# An Antibody Fv Against an Enterococcus Transferase

The starting design was an antibody Fv, modelled with loops from both variable domains resting across the strands of an Enterococcus transferase and reaching an adjoining helix.

Target sequence: MGSSERIKIGNNVFIGMKSRILKGVHIGNNVVIGANSLVNKDVSDDCVVAGNLAKVIMSLDEYYKKINNMKNP

Starting design: VH: QVQLVQSGAEVKKPGASVKVSCKASGYTITDYPMNWMRQAPGQGLEWMGWIFQKFSEITYADKFQGRVTFTLDTSISTAYMELSRLRSDDTAVYYCARHVSTAFGYYLDKWGQGTLVTVSS VL: DVVMTQSPLSLPVTLGQPASISCRSSQSVLFEGVGTFLHWYLQKPGQSPQLLIYLVSNRYWGVPDRFSGSGSGTDFTLKISRVEAEDVGVYYCMQDLYTPSTFGQGTKLEIK

Here is the predicted structure of the unmutated complex.
Amino acid sequence: MGSSERIKIGNNVFIGMKSRILKGVHIGNNVVIGANSLVNKDVSDDCVVAGNLAKVIMSLDEYYKKINNMKNP
Amino acid sequence: QVQLVQSGAEVKKPGASVKVSCKASGYTITDYPMNWMRQAPGQGLEWMGWIFQKFSEITYADKFQGRVTFTLDTSISTAYMELSRLRSDDTAVYYCARHVSTAFGYYLDKWGQGTLVTVSS
Amino acid sequence: DVVMTQSPLSLPVTLGQPASISCRSSQSVLFEGVGTFLHWYLQKPGQSPQLLIYLVSNRYWGVPDRFSGSGSGTDFTLKISRVEAEDVGVYYCMQDLYTPSTFGQGTKLEIK
Repeated sequence: MGSSERIKIGNNVFIGMKSRILKGVHIGNNVVIGANSLVNKDVSDDCVVAGNLAKVIMSLDEYYKKINNMKNP
Repeated sequence: QVQLVQSGAEVKKPGASVKVSCKASGYTITDYPMNWMRQAPGQGLEWMGWIFQKFSEITYADKFQGRVTFTLDTSISTAYMELSRLRSDDTAVYYCARHVSTAFGYYLDKWGQGTLVTVSS
Repeated sequence: DVVMTQSPLSLPVTLGQPASISCRSSQSVLFEGVGTFLHWYLQKPGQSPQLLIYLVSNRYWGVPDRFSGSGSGTDFTLKISRVEAEDVGVYYCMQDLYTPSTFGQGTKLEIK
């Protein structure tokens, strides 16, 4: 029995509330998925994706820099 | 200094293809998405899609899916947009634009000068 | 698609007077933790578009203080406190959170 429609998710992945990942999609490592996102394509390592349909918004490194700047202005 | 310089104006017949180039200088072209927009005479701006090679992402607006192809030649720091099966309503100025996506900004900061493509019989 | 609706589409203004342009998105373009993905561009006659305001209210480098952006939810405004001759052109709002990225219809600002 095949399982080619399985979702594969790497390490250190955050999935925002009310997001959907379609069957057969592979999510890489170190990924943030924004809330209310529909992920219909594979997601590379080390990025933030958002939207319906989801796209890369920025690298994870840039996202963490932004969060840190908000905490320590 | 970041610059985007596009190829010159083109006149094409219906059914032909056009390939517009966008040569980038002052940055590494694969590190930022390259967007393509067009503007028909007297009309507003229309997004055609983007290529973001760092994350292996190419996205075409549905309207152009199947007719448009985005490519990069990193050896000469140049992005290309090819539009096939041209129609008279493809007459427009075509723009490339760099997208910046960092902790400090999120915007299209540099635009090419535009390339007029005229499709007429 | 997210529809961006601008008002007015034609804006004649007297030099030195304020101007205000409205933009409404058909849905929220907020990504929490990053911002609201609403931007303003100016296309001067015969030129490529140029960035004015990003993420609702941030002025891009070199943009004069007379330009300001505001808004929340789905309603956004670009204001010019005192219009100058160099401000003539077509103003576009744009969202780029959702695919396809979409522009408003444009607001043509003219000196009357």

Every structure and outcome here reflects a computer prediction of the interface, not an experiment. Residues are numbered sequentially along each chain, not by an antibody convention.

At the centre, heavy-chain Trp50, Phe52 and Glu57 covered target Lys55 and Val56, while heavy-chain Tyr106 and light-chain Phe37 lay against target Ile57. Heavy-chain residues 102 to 104 ran along the target helix from Glu62 to Asn69. Each candidate carried one edit to the parent sequence, meaning the best design at that point.

## Around target Ile57 and the helix

Between the parent sequence and the heavy-chain p.Tyr106Gln candidate, the better predicted binder was the parent, by far. The tyrosine, in CDR-H3, had rested against target Ile57, whereas with glutamine the Fv could not be placed reliably. A flexible polar side chain probably could not replace a broad ring on this hydrophobic residue.

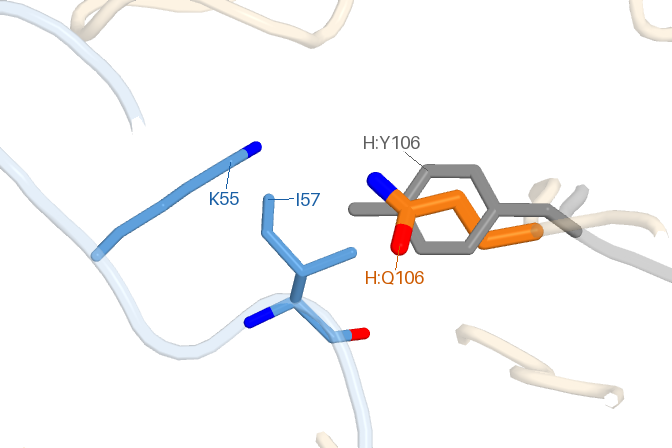
Heavy-chain p.Tyr106Gln is overlaid on the parent's pose near target Lys55 and Ile57, with the old side chain gray, the new one orange and target residues blue. Each close-up shows one of several predicted models, with close polar atoms joined by dashes; only those that persist from model to model count as bonds in the text.

Swapping in light-chain p.Val34Ile left predicted binding about the same. Valine, in CDR-L1, touched target Tyr63, and the longer isoleucine also reached target Met58. The extra hydrophobic contact brought no evident benefit, so valine stayed.

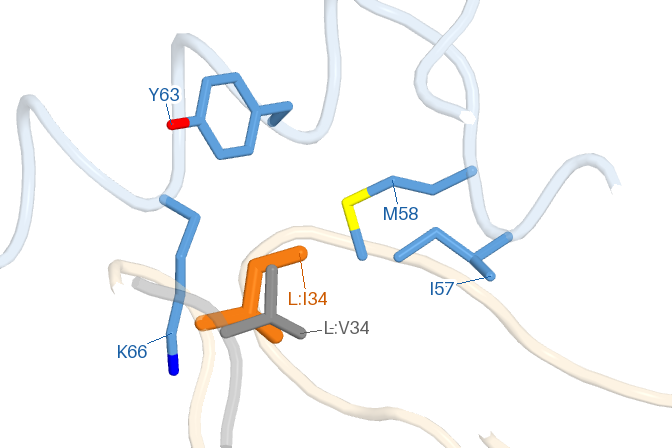
Light-chain p.Val34Ile is shown with target Ile57, Met58, Tyr63 and Lys66.

When the binder took on heavy-chain p.Thr102Arg, the result was a large loss of predicted binding. Threonine, in CDR-H3, had sat against Glu62 of the target helix. Arginine might in principle pair with that acid, but no dependable complex emerged, suggesting that opposite charge was not enough to make a long side chain fit.

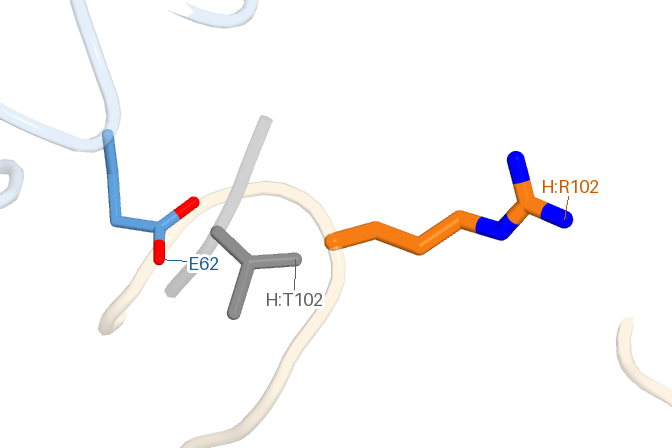
Heavy-chain p.Thr102Arg is overlaid on the parent's pose beside target Glu62.

The complex bearing heavy-chain p.Thr102Phe was predicted to be far looser than the parent's. Threonine's contact with target Glu62 gave way to an uncertain binding arrangement. A bulky, wholly nonpolar ring was plausibly a poor neighbour for the carboxylate, and threonine was retained.

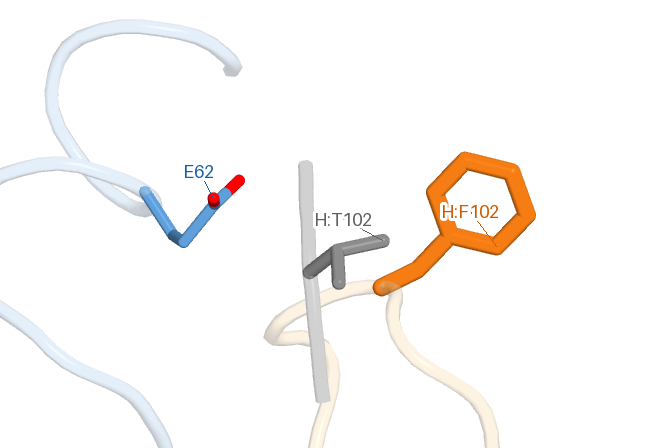
Heavy-chain p.Thr102Phe is superimposed on the parent's pose next to target Glu62.

Set against the light-chain p.Asp96Phe candidate, the parent sequence was by far the better modelled binder. The aspartate, in CDR-L3, had hydrogen-bonded through its backbone to target Lys55, and the candidate found no convincing position. Phenylalanine has the same backbone atoms, so its bulk or the lost charge may have disturbed the loop presenting them.

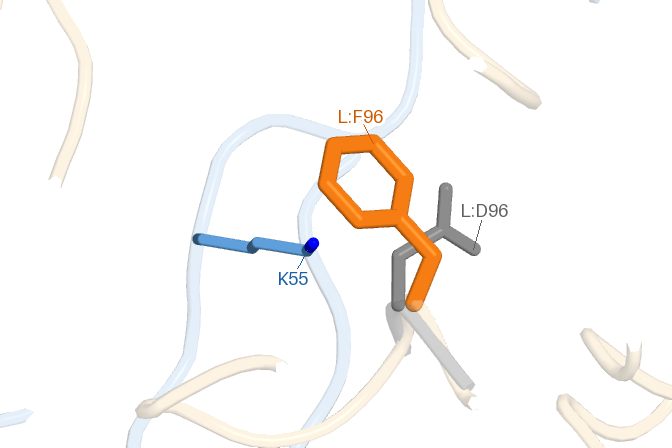
Light-chain p.Asp96Phe is overlaid on the parent's pose near target Lys55.

Introducing heavy-chain p.Tyr106Phe made the Fv a much weaker predicted binder. The ring that had met target Ile57 remained, yet the complex could no longer be modelled with confidence. This pointed to a role for the hydroxyl, although the contacts did not reveal one. Tyrosine stayed.

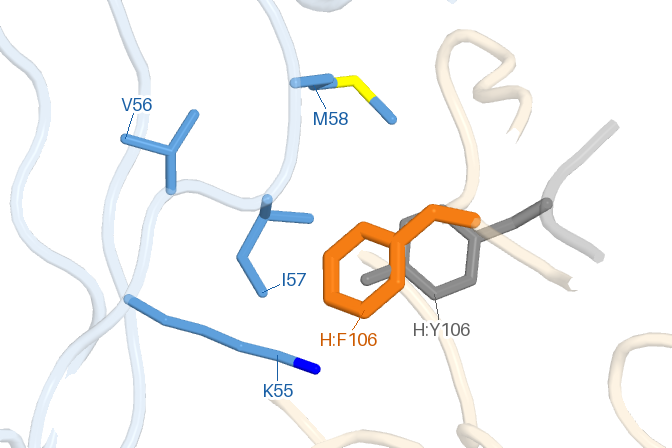
Heavy-chain p.Tyr106Phe is laid onto the parent's pose beside target Lys55, Val56, Ile57 and Met58.

## CDR-H2 and the patch around target Ser44

With heavy-chain p.Phe55Val, the result was a steep fall in predicted binding, and the edit was dropped. Phenylalanine had spanned target Ser44, Cys47, Val56 and Ser59, its backbone hydrogen-bonding to Ser44. Valine left the Fv without a trustworthy placement, perhaps because a short, branched side chain could not cover this patch.

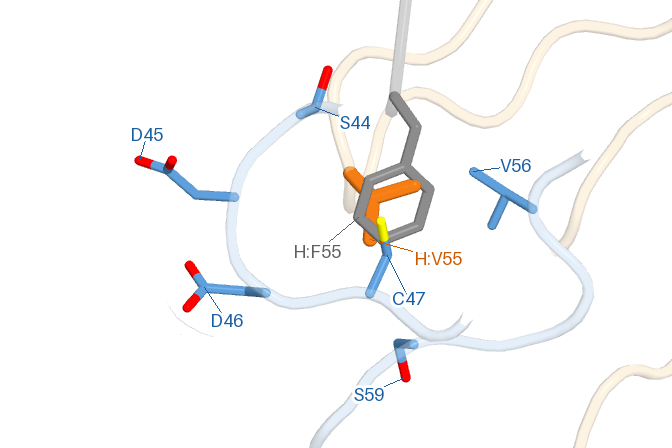
Heavy-chain p.Phe55Val is shown with target Ser44, Cys47, Val56 and Ser59.

The complex carrying heavy-chain p.Phe55His was computed to be about as tight as the parent's. Histidine kept the backbone bond and the packing against target Cys47, Val56 and Ser59, while its side chain hydrogen-bonded to target Ser44. A smaller, polar ring apparently sufficed, but the parent sequence stood.

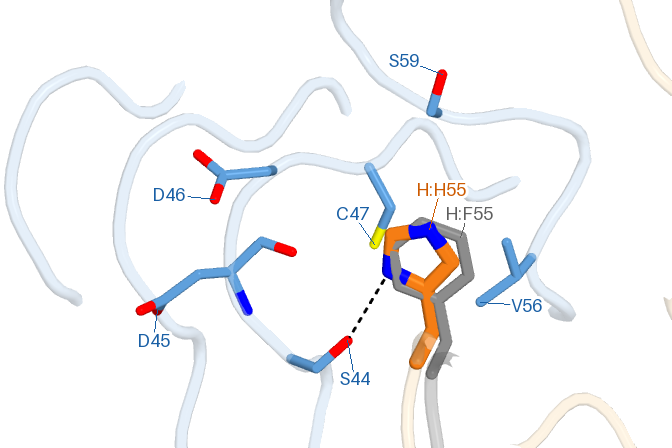
Heavy-chain p.Phe55His appears among target Ser44, Cys47, Val56 and Ser59.

Of the parent sequence and the heavy-chain p.Phe55Tyr candidate, the better predicted binder was the candidate, which became the new parent. Tyrosine preserved the backbone bond and the packing on target Ser44, Cys47 and Val56, though not Ser59 in this model. No new contact explained the gain, but a hydroxyl-bearing ring may suit this partly polar surface.

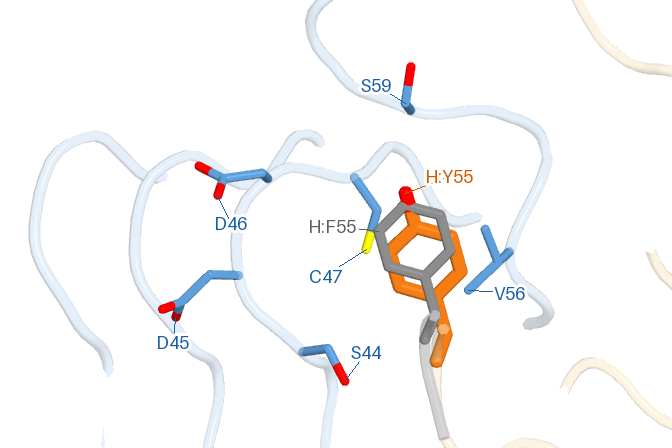
Heavy-chain p.Phe55Tyr is drawn beside target Ser44, Cys47, Val56 and Ser59.

## The rim at target Asn69 and Asn52

Swapping in heavy-chain p.Phe104Asp gave a stronger predicted binder, and the edit was carried forward. In the current parent this CDR-H3 phenylalanine only grazed target Asn69, as did the aspartate. The contacts therefore offered no explanation, though a charged group may be more comfortable than a hydrophobic ring where there is little to pack against.

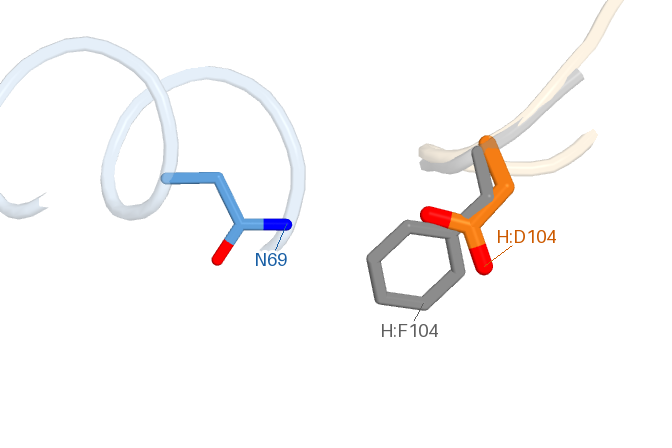
Heavy-chain p.Phe104Asp is shown near target Asn69.

When the binder took on light-chain p.Tyr98His, predicted binding improved, and this edit joined the parent sequence. Tyrosine had leaned on target Gly51, whereas histidine hydrogen-bonded to the backbone of target Asn52. Nearby, light-chain Leu97 gained packing against target Ala50 and Gly51, and light-chain Thr99 formed a backbone-to-backbone hydrogen bond with target Leu53. The smaller ring seemingly let CDR-L3 settle along the target loop.

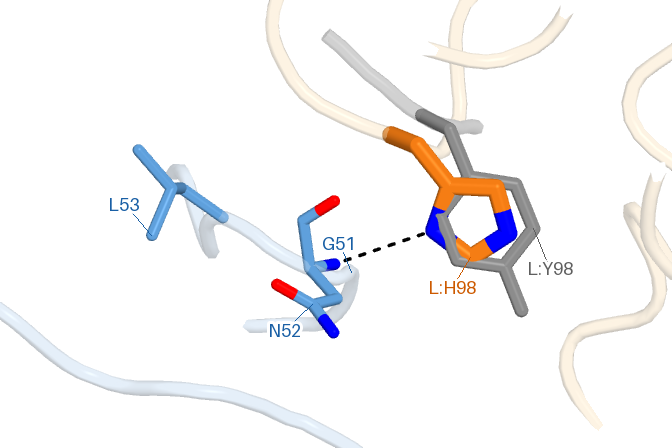
Light-chain p.Tyr98His is shown with target Gly51, Asn52 and Leu53.

## The helix face and the Ser44 loop

The complex bearing light-chain p.Val34Ser was predicted to be far looser than that of the updated parent. Serine gave up valine's contact with target Tyr63 and hydrogen-bonded to target Lys66 through both backbone and side chain. Such bonds compete with water and probably could not repay the lost hydrophobic packing, so valine remained.

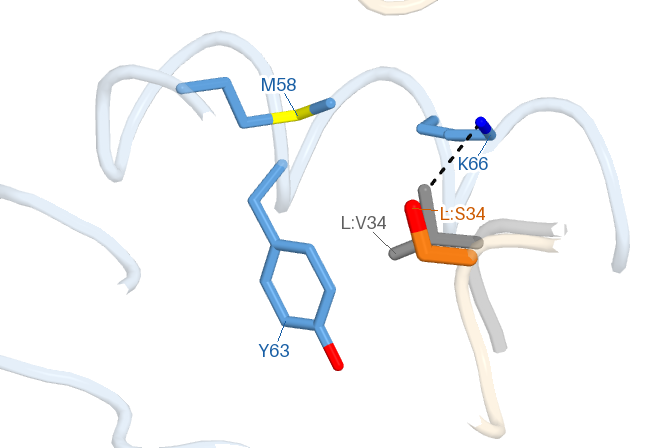
Light-chain p.Val34Ser appears beside target Met58, Tyr63 and Lys66.

Between the parent sequence and the heavy-chain p.Tyr55Lys candidate, the better modelled binder was the parent. Lysine kept the backbone bond to target Ser44 and the packing on Cys47 and Val56, and bonded to the backbones of target Asp45 and Asp46. Light-chain Val34 also picked up target Lys66. However, the packing that tyrosine now made on target Ser44 and Ser59 was lost, suggesting that ring coverage mattered more than added hydrogen bonds.

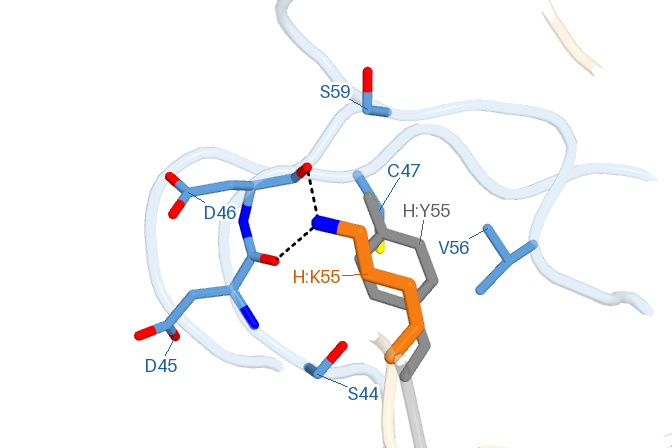
Heavy-chain p.Tyr55Lys is drawn with target Ser44, Asp45, Asp46, Cys47, Val56 and Ser59.

Introducing light-chain p.Val34Tyr left a weaker predicted binder, which was set aside. Tyrosine lay against target Met58 and Lys66 instead of Tyr63. Elsewhere, light-chain Phe31 reached target Tyr63 and heavy-chain Glu57 gained packing on target Val56. These additions apparently did not replace an aliphatic side chain seated directly on the target's Tyr63 ring.

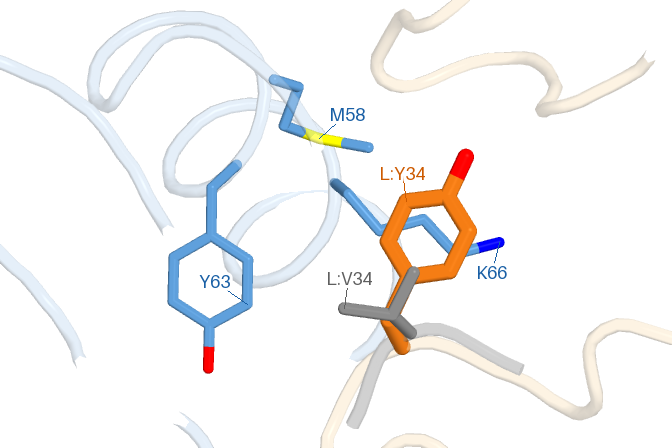
Light-chain p.Val34Tyr is shown with target Met58, Tyr63 and Lys66.

With heavy-chain p.Thr102His, the result was essentially no change in predicted binding, and threonine was kept. Histidine rested against target Glu62 just as threonine had. Size alone was thus unlikely to explain this position, which may accept a compact polar ring more readily than a nonpolar ring or a long charged chain.

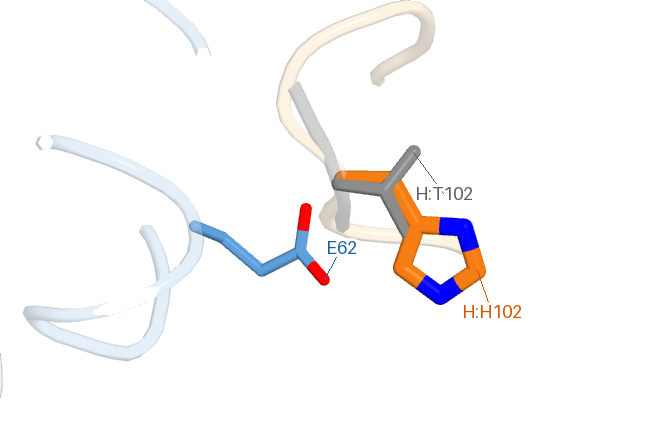
Heavy-chain p.Thr102His appears next to target Glu62.

## The interface as a whole

The best design combined heavy-chain p.Phe55Tyr and p.Phe104Asp with light-chain p.Tyr98His. It was predicted to bind far better than the start, and its interface was modelled with confidence.

Final design: VH: QVQLVQSGAEVKKPGASVKVSCKASGYTITDYPMNWMRQAPGQGLEWMGWIFQKYSEITYADKFQGRVTFTLDTSISTAYMELSRLRSDDTAVYYCARHVSTADGYYLDKWGQGTLVTVSS VL: DVVMTQSPLSLPVTLGQPASISCRSSQSVLFEGVGTFLHWYLQKPGQSPQLLIYLVSNRYWGVPDRFSGSGSGTDFTLKISRVEAEDVGVYYCMQDLHTPSTFGQGTKLEIK

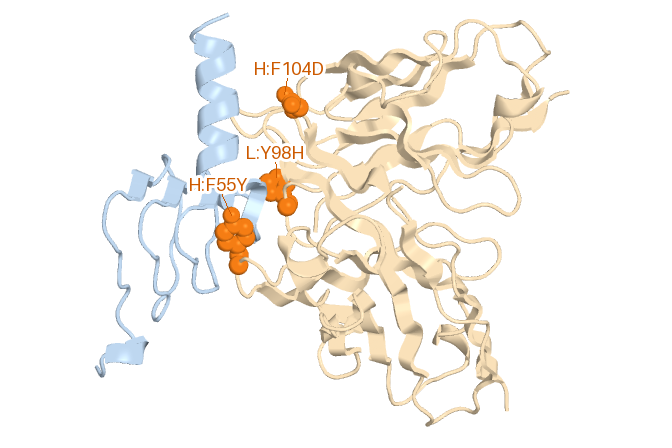
The whole final complex is shown with the target pale blue, the binder pale orange and the side chains that differ from the start as orange spheres.

The predictions favored a binder that covered target Lys55 to Ile57 and held the neighbouring loops and helix. On the heavy chain, they favored tyrosine at 106 against target Ile57, a ring at 55 (preferably tyrosine) over the target's Ser44 patch, threonine or histidine at 102, and aspartate over phenylalanine at 104. On the light chain, they favored valine or isoleucine at 34 against target Tyr63, aspartate at 96, and histidine at 98 to engage the target backbone.

They disfavored glutamine or even phenylalanine at heavy-chain 106, arginine or phenylalanine at heavy-chain 102, valine or lysine at heavy-chain 55, phenylalanine at light-chain 96, and serine or tyrosine at light-chain 34. At heavy-chain 55 and light-chain 34, trading well-seated packing for extra hydrogen bonds brought no predicted gain.